The target was zebrafish Band 4.1-like protein 4 (epb41l4a).

Target sequence: FYCEVLLLDESKLILTTQQQGIKKSTRGSVVLDYVFSHVNLAETEYFGVRYCDRSHQTFWLDPSKTLAEHKDLIATGPPYTLYFGVKFYAEDPGKLKEEITRYQFFLQVKQDVLQGRLPCAFNISAQLAALAIQSELGDYDPYKHTAGYVSEYRFVPDQKEDLEDSIEQIHKTLLGQVPAEAENNYLAIAKTLEMYGVDLHPVFGEKQAEYFLGLTPVGVVVYKNKTQVGKYFWPRITKVYFKETQFELRVLGRDCNETSFFFDAASKTACKNLWKCCVEHHTFFRMPE

Starting nanobody, numbered sequentially along the chain: ELQLVESGGGLVQAGGSLTVSCAASGFTFSDYAMGWSRQAPGKERELVAGITSGGWTYYADTVKGRFTISRDNAKNTLYLQMNSLKPEDTAMYYCAAGDEGTYTIHPDEYDYWGQGTQVTVSG

Computed backbone of the complex, before any changes:
């Protein structure tokens, strides 16, 4: 067994039979524990390890299953590639107890912005990028930060010179913010964005109409053509069910009547994965209540 | 022939603890969602706790923090640990099974039930 776990700081953790004793009979929890120990996390409940199948679908490694039981993972290798990341986005990451947990959230959300998963308007992009630079470089210093220094870094998918100029001007205003403070301020802004913590799953409605279901910290959001067309909070969801390729979400309305919404996934595997992720989110985000 | 047999009910003092169990046979236990429902005299059956085929648990608000559902797939057995029992918890407790995709607060969404075990909490 040979796998590479890609971490959020762009480093790799190599896990092998020879070094860690990891075999196909090893449970996912053992792999997760190695990763969590390596990044020094105690608040591990927010995090997981993902893999992609040959069809480019993503799955979370199940801690209760053996690696051999992850058939879609096993089919991709050896070698195997795993991705450490935030599985459940805290609604308020500022309330996370440990700085190392907030740092990992910061790295994840920074990646989400850079990869276009978390869209931001120009002004928000400039503020986020300035906070990221403050964390990475510290205070603006005209002897170290020569003209065009922002262009050496990437913060958003379409980073143009006018944005980079705005980032520099904001960076100059952040004097005295230590890295942990800048990272917390980054998260405080990012948590307010519409797509923060949204796990998108493609589905089909009636007449094969295309939708996405977004699993979010507050509930399930239905998207059509990148527009929110429904939002169902976790406390109002009374049933999450799948059979074959059909997914059912049942919600309690304000009138105390329940309504079921039906969607089809592209495959049985995609449907079961959507169901599993939805149940995991419902369970996780209902616990504080 | 699918069978669910509850046991472990009895009389317990308020504030006490009790574990009920459900022995399952006639199906691949690990593929099923399992749950506990209860019915007090003159009341409708309510789902108390559920556990998915993958081990995710959920609880009615009235028992959250006091009751713990668990499953042992090797022994084909479902458990409900009940702590800090109240007289309001007095009911017939039923084991329930639903297919793999079941995750619901409604006991009637489960396909199979046992005959129940009585739990009585005295004041």
């Amino acid at each position: 067994f040979y796998c590479e776990v890609l971490l959020l700081d762009e480093s790799k953790l190599i896990l092998t039979t020879q070094q860690q004793g990891i075999k196909k009979s090893t449970r996912g929890s053992v792999v997760l524990d190695y990763v969590f120990s390596h990044v020094n996390l105690a608040e591990t409940e927010y995090f997981g390890v993902r893999y992609c199948d040959r069809s480019h679908q993503t799955f979370w490694l199940d801690p209760s299953k053996t690696l051999a039981e992850h058939k879609d993972l096993i089919a991709t290798g050896p070698p195997y590639t795993l991705y450490f990341g935030v599985k459940f986005y805290a609604e308020d990451p500022g309330k996370l107890k440990e700085e190392i947990t907030r740092y990992q959230f910061f790295l994840q959300v920074k990646q989400d912005v850079l990869q276009g998963r978390l869209p931001c308007a120009f002004n928000i992009s400039a503020q986020l990028a300035a906070l990221a630079i403050q964390s990475e470089l510290g205070d603006y210093d005209p002897y170290k930060h020569t003209a065009g220094y922002v262009s050496e870094y990437r913060f958003v998918p379409d980073q143009k010179e006018d944005l980079e100029d705005s980032i520099e001007q904001i960076h100059k205003t952040l004097l005295g913010q230590v890295p942990a403070e800048a990272e917390n301020n980054y998260l405080a802004i990012a948590k307010t964005l519409e797509m923060y913590g949204v796990d998108l799953h493609p589905v089909f409605g009636e007449k094969q109409a295309e939708y996405f279901l977004g699993l979010t910290p507050v509930g399930v959001v239905v998207y059509k053509n990148k527009t929110q067309v429904g939002k169902y909070f976790w406390p109002r969801i009374t049933k999450v069910y799948f059979k074959e390729t059909q997914f059912e979400l049942r919600v309690l309305g304000r009138d105390c009547n329940e309504t079921s919404f039906f969607f089809d996934a592209a495959s049985k595997t995609a449907c079961k994965n959507l169901w599993k992720c939805c149940v995991e989110h419902h369970t996780f985000f209902r616990m504080p209540e | 022939e699918l069978q669910l047999v509850e046991s472990g009910g009895g009389l317990v003092q308020a504030g006490g603890s009790l574990t009920v169990s459900c022995a399952a046979s006639g199906f691949t236990f690990s593929d099923y969602a399992m749950g506990w429902s209860r019915q007090a005299p003159g009341k409708e059956r309510e789902l108390v706790a559920g556990i998915t085929s993958g081990g995710w648990t959920y609880y009615a608000d009235t028992v959250k923090g006091r009751f713990t559902i668990s499953r042992d797939n090797a022994k084909n057995t479902l458990y409900l640990q009940m702590n800090s029992l109240k007289p309001e918890d007095t009911a017939m407790y039923y084991c329930a099974a639903g297919d793999e995709g079941t995750y619901t607060i409604h006991p009637d969404e489960y396909d199979y039930w046992g005959q129940g075990t009585q739990v009585t909490v005295s004041g």

All structures and binding effects described here were computed by a model, and none was measured in an experiment.

Round 1 made two substitutions in the nanobody, Asp31Tyr in CDR1 and Trp56Tyr in CDR2. Asp31 had no stable contact with the target, while Trp56 lay against target Val279, Glu280 and Thr283 and hydrogen-bonded to Glu280. Predicted affinity was far lower, and the starting design remained the parent sequence. The variant could not be placed reliably on the target, so its contacts offered no explanation.

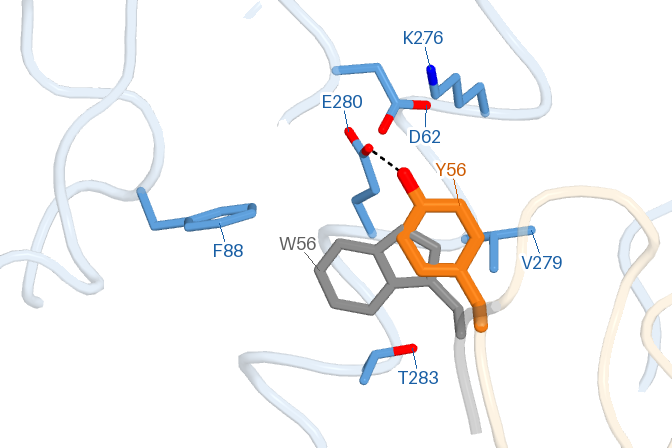
Trp56Tyr with target Val279, Glu280 and Thr283, showing the old side chain in gray, the new one in orange and the target in blue. These views use one predicted model apiece and draw its polar contacts as dashes; the description keeps to bonds found in a majority of the models.

Round 2 paired Trp56Tyr with Lys64Ser, replacing a framework lysine that hydrogen-bonded to the backbone of target Arg286. This version slightly outperformed the parent sequence in silico and took its place. Tyr56 kept the packing against target Val279 and Glu280 and the hydrogen bond, while Ser64 made no lasting contact. A smaller aromatic ring apparently sufficed, which cast suspicion on Asp31Tyr in the previous round.

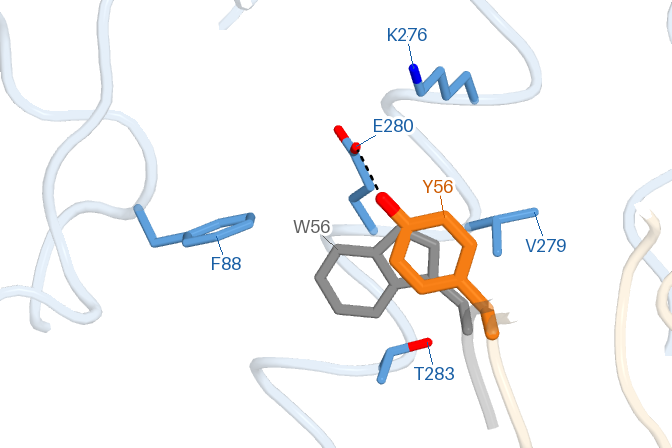
Trp56Tyr with target Lys276, Val279, Glu280 and Thr283.

Round 3 tried Ser64Lys with Asp108Glu in CDR3, at two positions that were not engaging the target. Predicted affinity was essentially unchanged, and neither substitution was kept. Lys64 only grazed target Arg286, Met287 and Pro288, and Glu108 found no partner. Binder Tyr58 gained packing against target His282, without evident benefit.

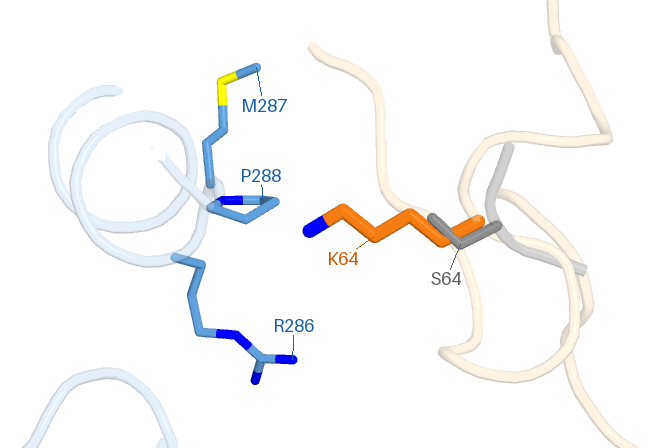
Ser64Lys with target Arg286, Met287 and Pro288.

Round 4 combined Tyr56Ser with Thr102Ile and Thr104Lys in CDR3. Tyr56 had rested on target Val279 and Glu280, and Thr102 had brushed Val240, Tyr241 and Trp275. Thr104 had hydrogen-bonded to the backbone of target Thr238 and packed against Lys239. The variant underperformed badly in silico and was dropped, with no dependable binding pose. A lysine beside target Lys239 may have been repelled, though its effect could not be separated from the others.

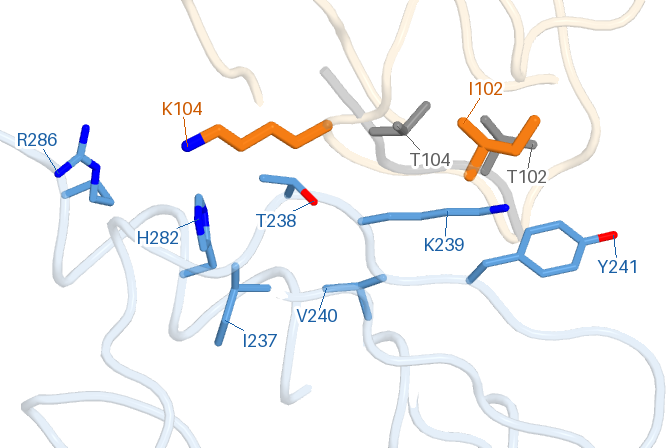
Thr104Lys and Thr102Ile with target Thr238, Lys239, Val240 and Tyr241.

Round 5 brought Gly54Glu in CDR2 together with Ser64Lys and Asp108Glu. None of the outgoing residues had a persistent target contact. Predicted affinity was slightly higher, and all three substitutions were carried forward.

Glu54 formed salt bridges with target Lys65, Lys272 and Lys276 and packed against Trp275. Lys64 touched target Pro288 but sat near the positive Arg286, and Glu108 remained unengaged. Since those two substitutions had made no difference in round 3, Glu54 was the likely source of the gain. Its negative charge seemed to suit the lysine cluster well enough to offset the nearby target Asp62.

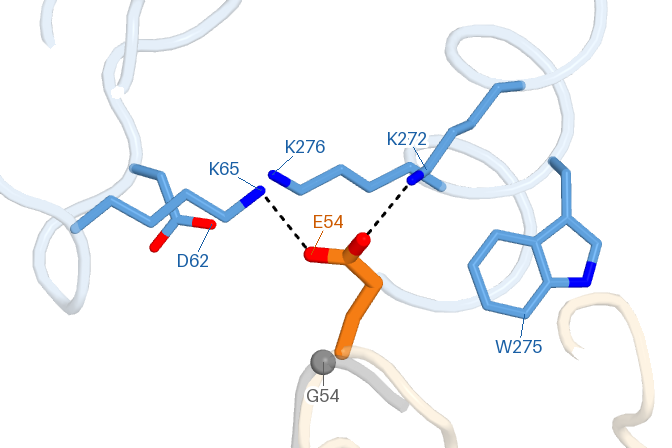
Gly54Glu with target Asp62, Lys65, Lys272, Trp275 and Lys276.

Round 6 introduced Gly50Met in CDR2, Tyr56Ala, Lys64Ser and, in CDR3, Ala97Lys. Gly50 and Ala97 had no regular target partners. Tyr56 had packed against target Lys276, Val279 and Glu280, hydrogen-bonding to the last, and Lys64 had leaned on Pro288. By a slight margin, the combination outperformed the parent sequence in silico and replaced it.

Ala56 just reached target Val279 and Thr283, and the other new residues made no stable contacts. Elsewhere, binder Tyr58 settled against target His282 and binder Asp61 formed a salt bridge with Arg286, while binder Ile105 lost its backbone hydrogen bond and packing with Thr238. No single substitution could be credited, but a ring at position 56 appeared dispensable here.

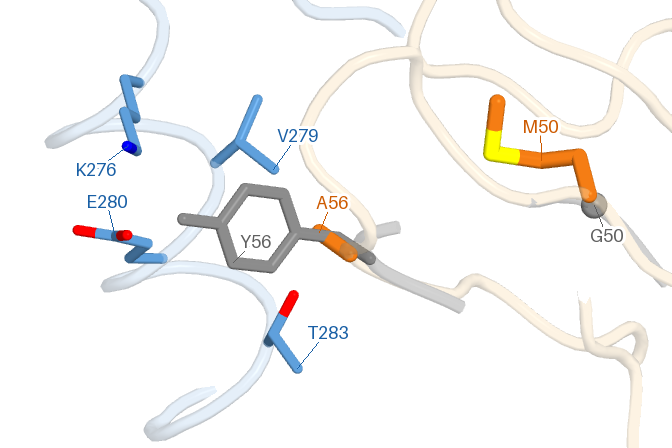
Tyr56Ala and Gly50Met with target Lys276, Val279, Glu280 and Thr283.

Round 7 made Thr52Phe and Glu54Lys in CDR2, plus Gly101Arg and Glu109Trp in CDR3. Thr52 had packed against target Trp275, and Glu54 had paired with the lysine cluster. The Gly101 backbone had hydrogen-bonded to target Phe242 and Trp275, while Glu109 had formed salt bridges with target Lys239 and Arg250. Predicted affinity was far lower, so the parent sequence stayed. No trustworthy pose emerged. Removing acids and adding positive charge against a basic surface was a plausible cause, as was the extra bulk.

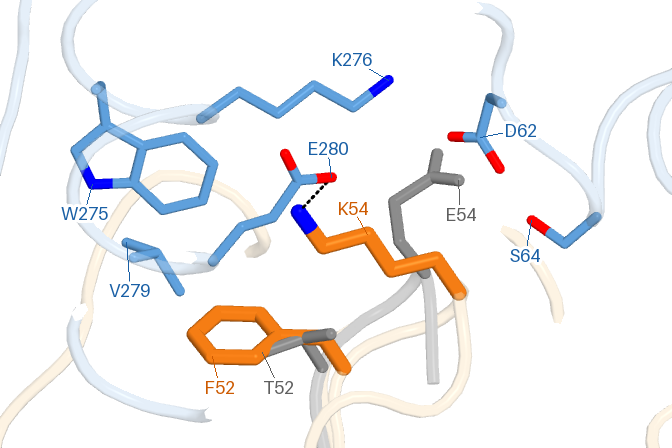
Glu54Lys and Thr52Phe with target Asp62, Trp275 and Lys276, the old binder overlaid on the new pose.

Round 8 tested Gly55Arg in CDR2 with Lys97Ala, replacing residues that had no steady hold on the target. The variant performed about the same in silico and was not adopted. Arg55 only skimmed the target's Ser64, and Ala97 stayed out of the interface. Small changes elsewhere may have cancelled out: for instance, binder Tyr59 and Ile105 gained backbone hydrogen bonds to target Arg286 and Thr238, while binder Tyr103 lost its bond to Thr283.

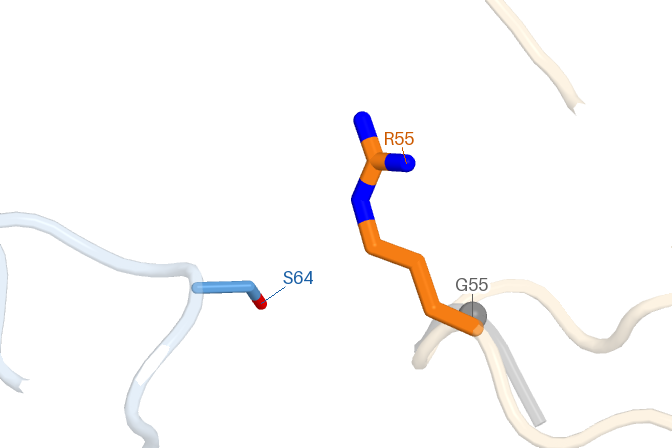
Gly55Arg with the target's Ser64.

Round 9 changed CDR3 through Asp99Arg, Gly101Met, Thr104Glu and Ile105Asn. Asp99 had packed against and hydrogen-bonded to target Tyr241, and Gly101 had bonded to Phe242 and Trp275. Thr104 had engaged target Thr238 and Lys239, with Ile105 lightly touching Thr238. The result was a much lower predicted affinity, and the set was discarded. With no reliable pose, the cause stayed uncertain, although the substitutions may have disrupted the loop's fit along the target strand.

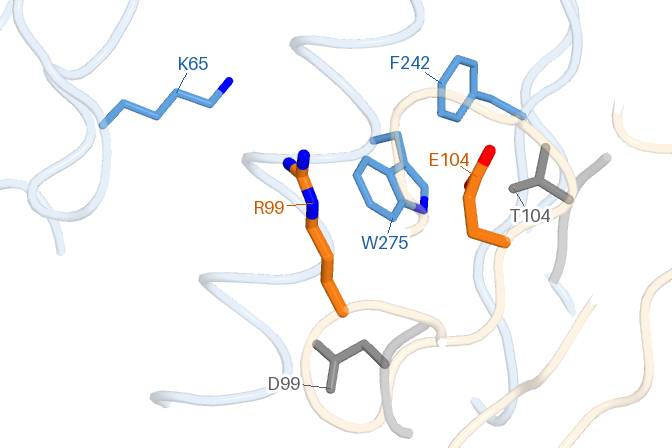
Thr104Glu and Asp99Arg with target Lys65, Phe242 and Trp275, the old binder overlaid on the new pose.

Round 10 tried Ser53Thr in CDR2 alongside Gly55Arg and Lys97Ala. Of the old residues, only Ser53 reached the target, grazing Trp275. Predicted affinity hardly moved, and the parent sequence was retained. Thr53 grazed the same tryptophan, and Arg55 again skimmed target Ser64. There seemed to be room for an extra methyl group at position 53, but no reward for it.

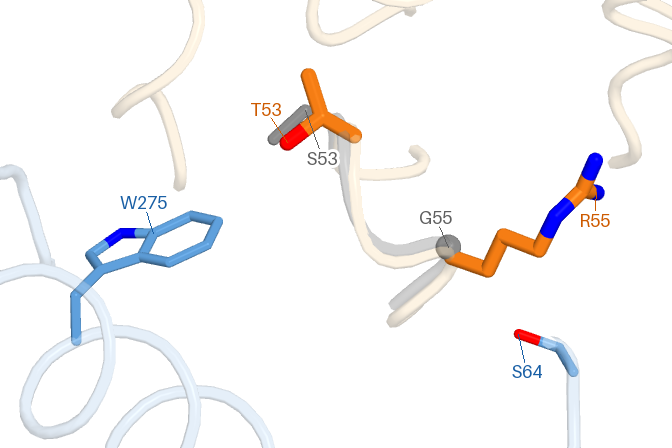
Ser53Thr and Gly55Arg with target Ser64 and Trp275.

Round 11 combined Ser53Trp, at that same spot beside target Trp275, with Lys97Ala away from the contacts. It underperformed by a wide margin in silico and was set aside. Trp53 packed against target Lys272 and Trp275, but binder Glu54 lost its salt bridge to the former and its packing on the latter. Lys97Ala had been tolerated in rounds 8 and 10, so the likelier problem was the large ring crowding out a useful neighbor.

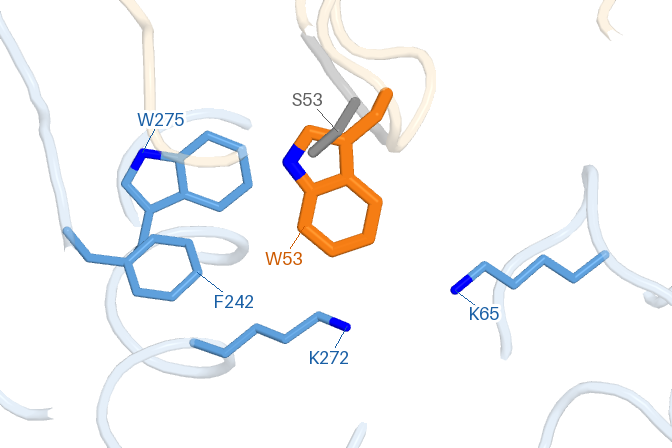
Ser53Trp with target Lys65, Phe242, Lys272 and Trp275.

Round 12 made Gly55Arg, Ser64Glu, Lys97Ala, Ile105Met and Glu108Asp. Ile105 had brushed target Thr238, and the others had no consistent contacts. Predicted affinity came out slightly higher, making this the new parent sequence. Glu64 formed a salt bridge with target Arg286 and packed against Met287. Arg55 and Met105 made only glancing contacts, and Ala97 and Asp108 had no stable ones. The new charge pair was a reasonable explanation, but this round did not isolate it.

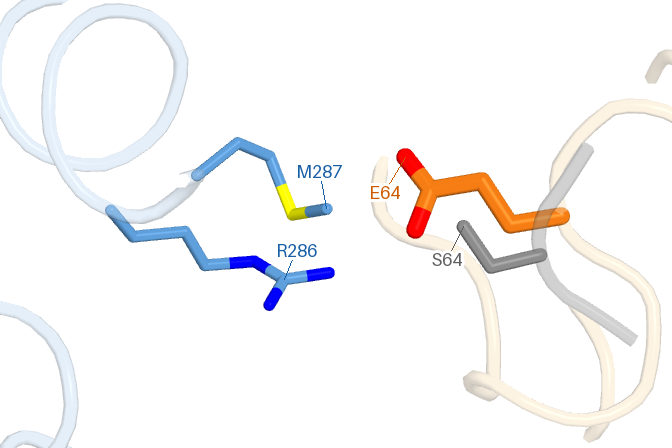
Ser64Glu with target Arg286 and Met287.

Round 13 paired Asp99Tyr with Gly101Ile. Asp99 had still been hydrogen-bonded to target Tyr241, and the Gly101 backbone to Phe242 and Trp275. The pair greatly underperformed the parent sequence in silico and was not kept. No convincing pose was found, perhaps because the larger side chains kept CDR3 from approaching the target closely.

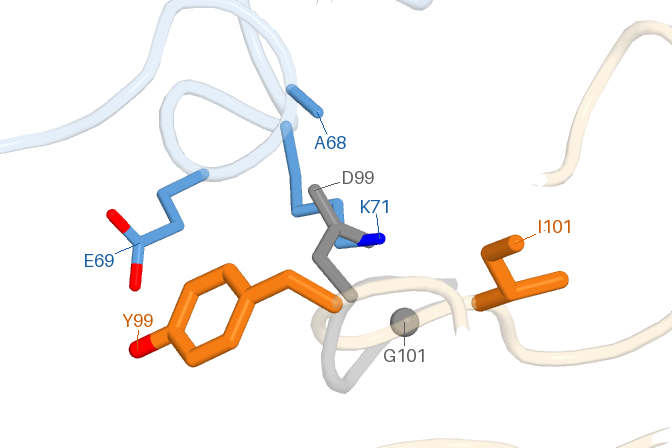
Asp99Tyr and Gly101Ile with target Ala68, Glu69 and Lys71, the old binder overlaid on the new pose.

Round 14 tested Ala56Ser alone, where alanine had lightly touched target Val279 and Thr283. Predicted affinity stayed about level, and alanine remained. Ser56 made similarly faint contacts, now including target Glu280, and binder Thr57 gained a backbone hydrogen bond to Arg286. The site seemed indifferent to the added hydroxyl.

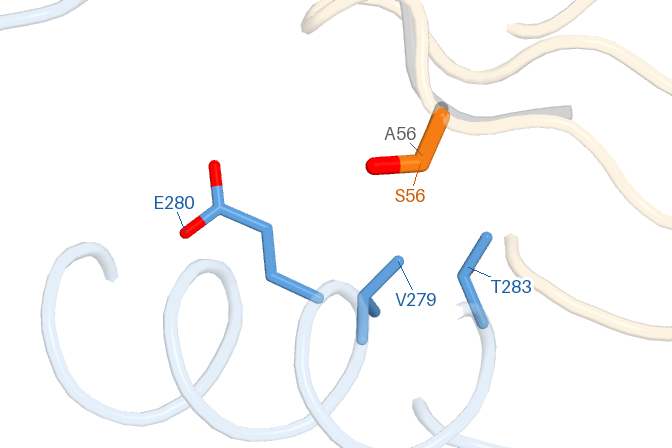
Ala56Ser with target Val279, Glu280 and Thr283.

Round 15 tested Gly101Ile alone, replacing the residue that hydrogen-bonded to the backbone of target Phe242 and to Trp275. Predicted affinity was far lower, and glycine stayed. This single substitution was enough to leave the nanobody without a reliable pose. A branched side chain probably could not fit the space or adopt the backbone shape open to glycine. A similar need for glycine may have contributed in rounds 7, 9 and 13.

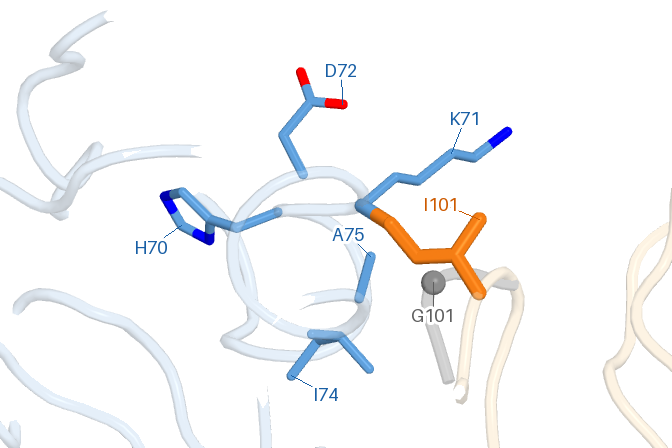
Gly101Ile with target His70, Lys71 and Asp72, the old binder overlaid on the new pose.

Round 16 combined Ala56Ser with Glu64Ser. Ala56 had grazed target Val279 and Thr283, while Glu64 had paired with Arg286 and rested on Met287. The variant roughly matched the parent sequence in silico and did not replace it. Ser56 again touched the target only lightly, and binder Ser64 lost the glutamate's contacts. That suggested the salt bridge to Arg286 was optional and might not explain the gain in round 12.

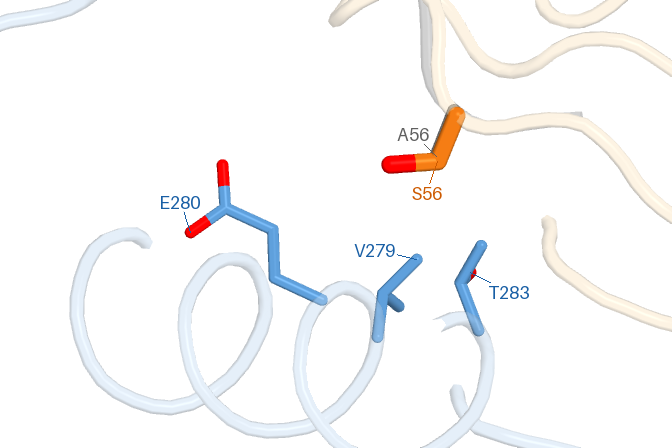
Ala56Ser with target Val279, Glu280 and Thr283.

The best design overall came from round 12 and differed from the start by Gly50Met, Gly54Glu, Gly55Arg, Trp56Ala, Lys64Glu and Ile105Met. Its slight stepwise gains added up to a far higher predicted affinity, with a confidently modelled interface.

Final nanobody: ELQLVESGGGLVQAGGSLTVSCAASGFTFSDYAMGWSRQAPGKERELVAMITSERATYYADTVEGRFTISRDNAKNTLYLQMNSLKPEDTAMYYCAAGDEGTYTMHPDEYDYWGQGTQVTVSG

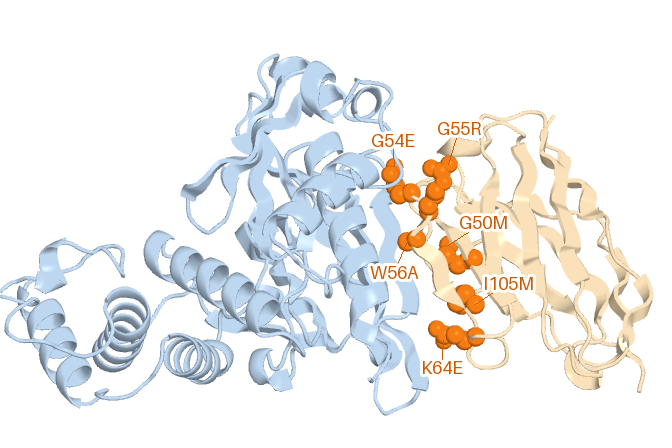
The final complex, with the target in pale blue, the binder in pale orange and side chains that differ from the start as orange spheres.

For this target, the predictions favored a CDR3 lying closely along the strand from Thr238 to Phe242. That meant glycine at binder position 101, with Tyr103 pairing backbones with target Val240 and packing against Val279 and His282. Binder Asp99, Thr104 and His106 supplied further hydrogen bonds, though only Gly101 in this group was tested on its own. The favored designs also placed acids opposite the target's basic patches: Glu54 at Lys65, Lys272 and Lys276, Glu100 at Lys272, and Glu109 at Lys239 and Arg250. Of these, Glu54 had the clearest support.

Beside target Trp275, the predictions favored keeping binder Thr52 and a small residue at 53, while positions 56 and 64 accepted varied side chains. They argued against replacing Gly101, putting a bulky ring at 53 and, less certainly, introducing Tyr31 or pointing positive charge at the target's lysines.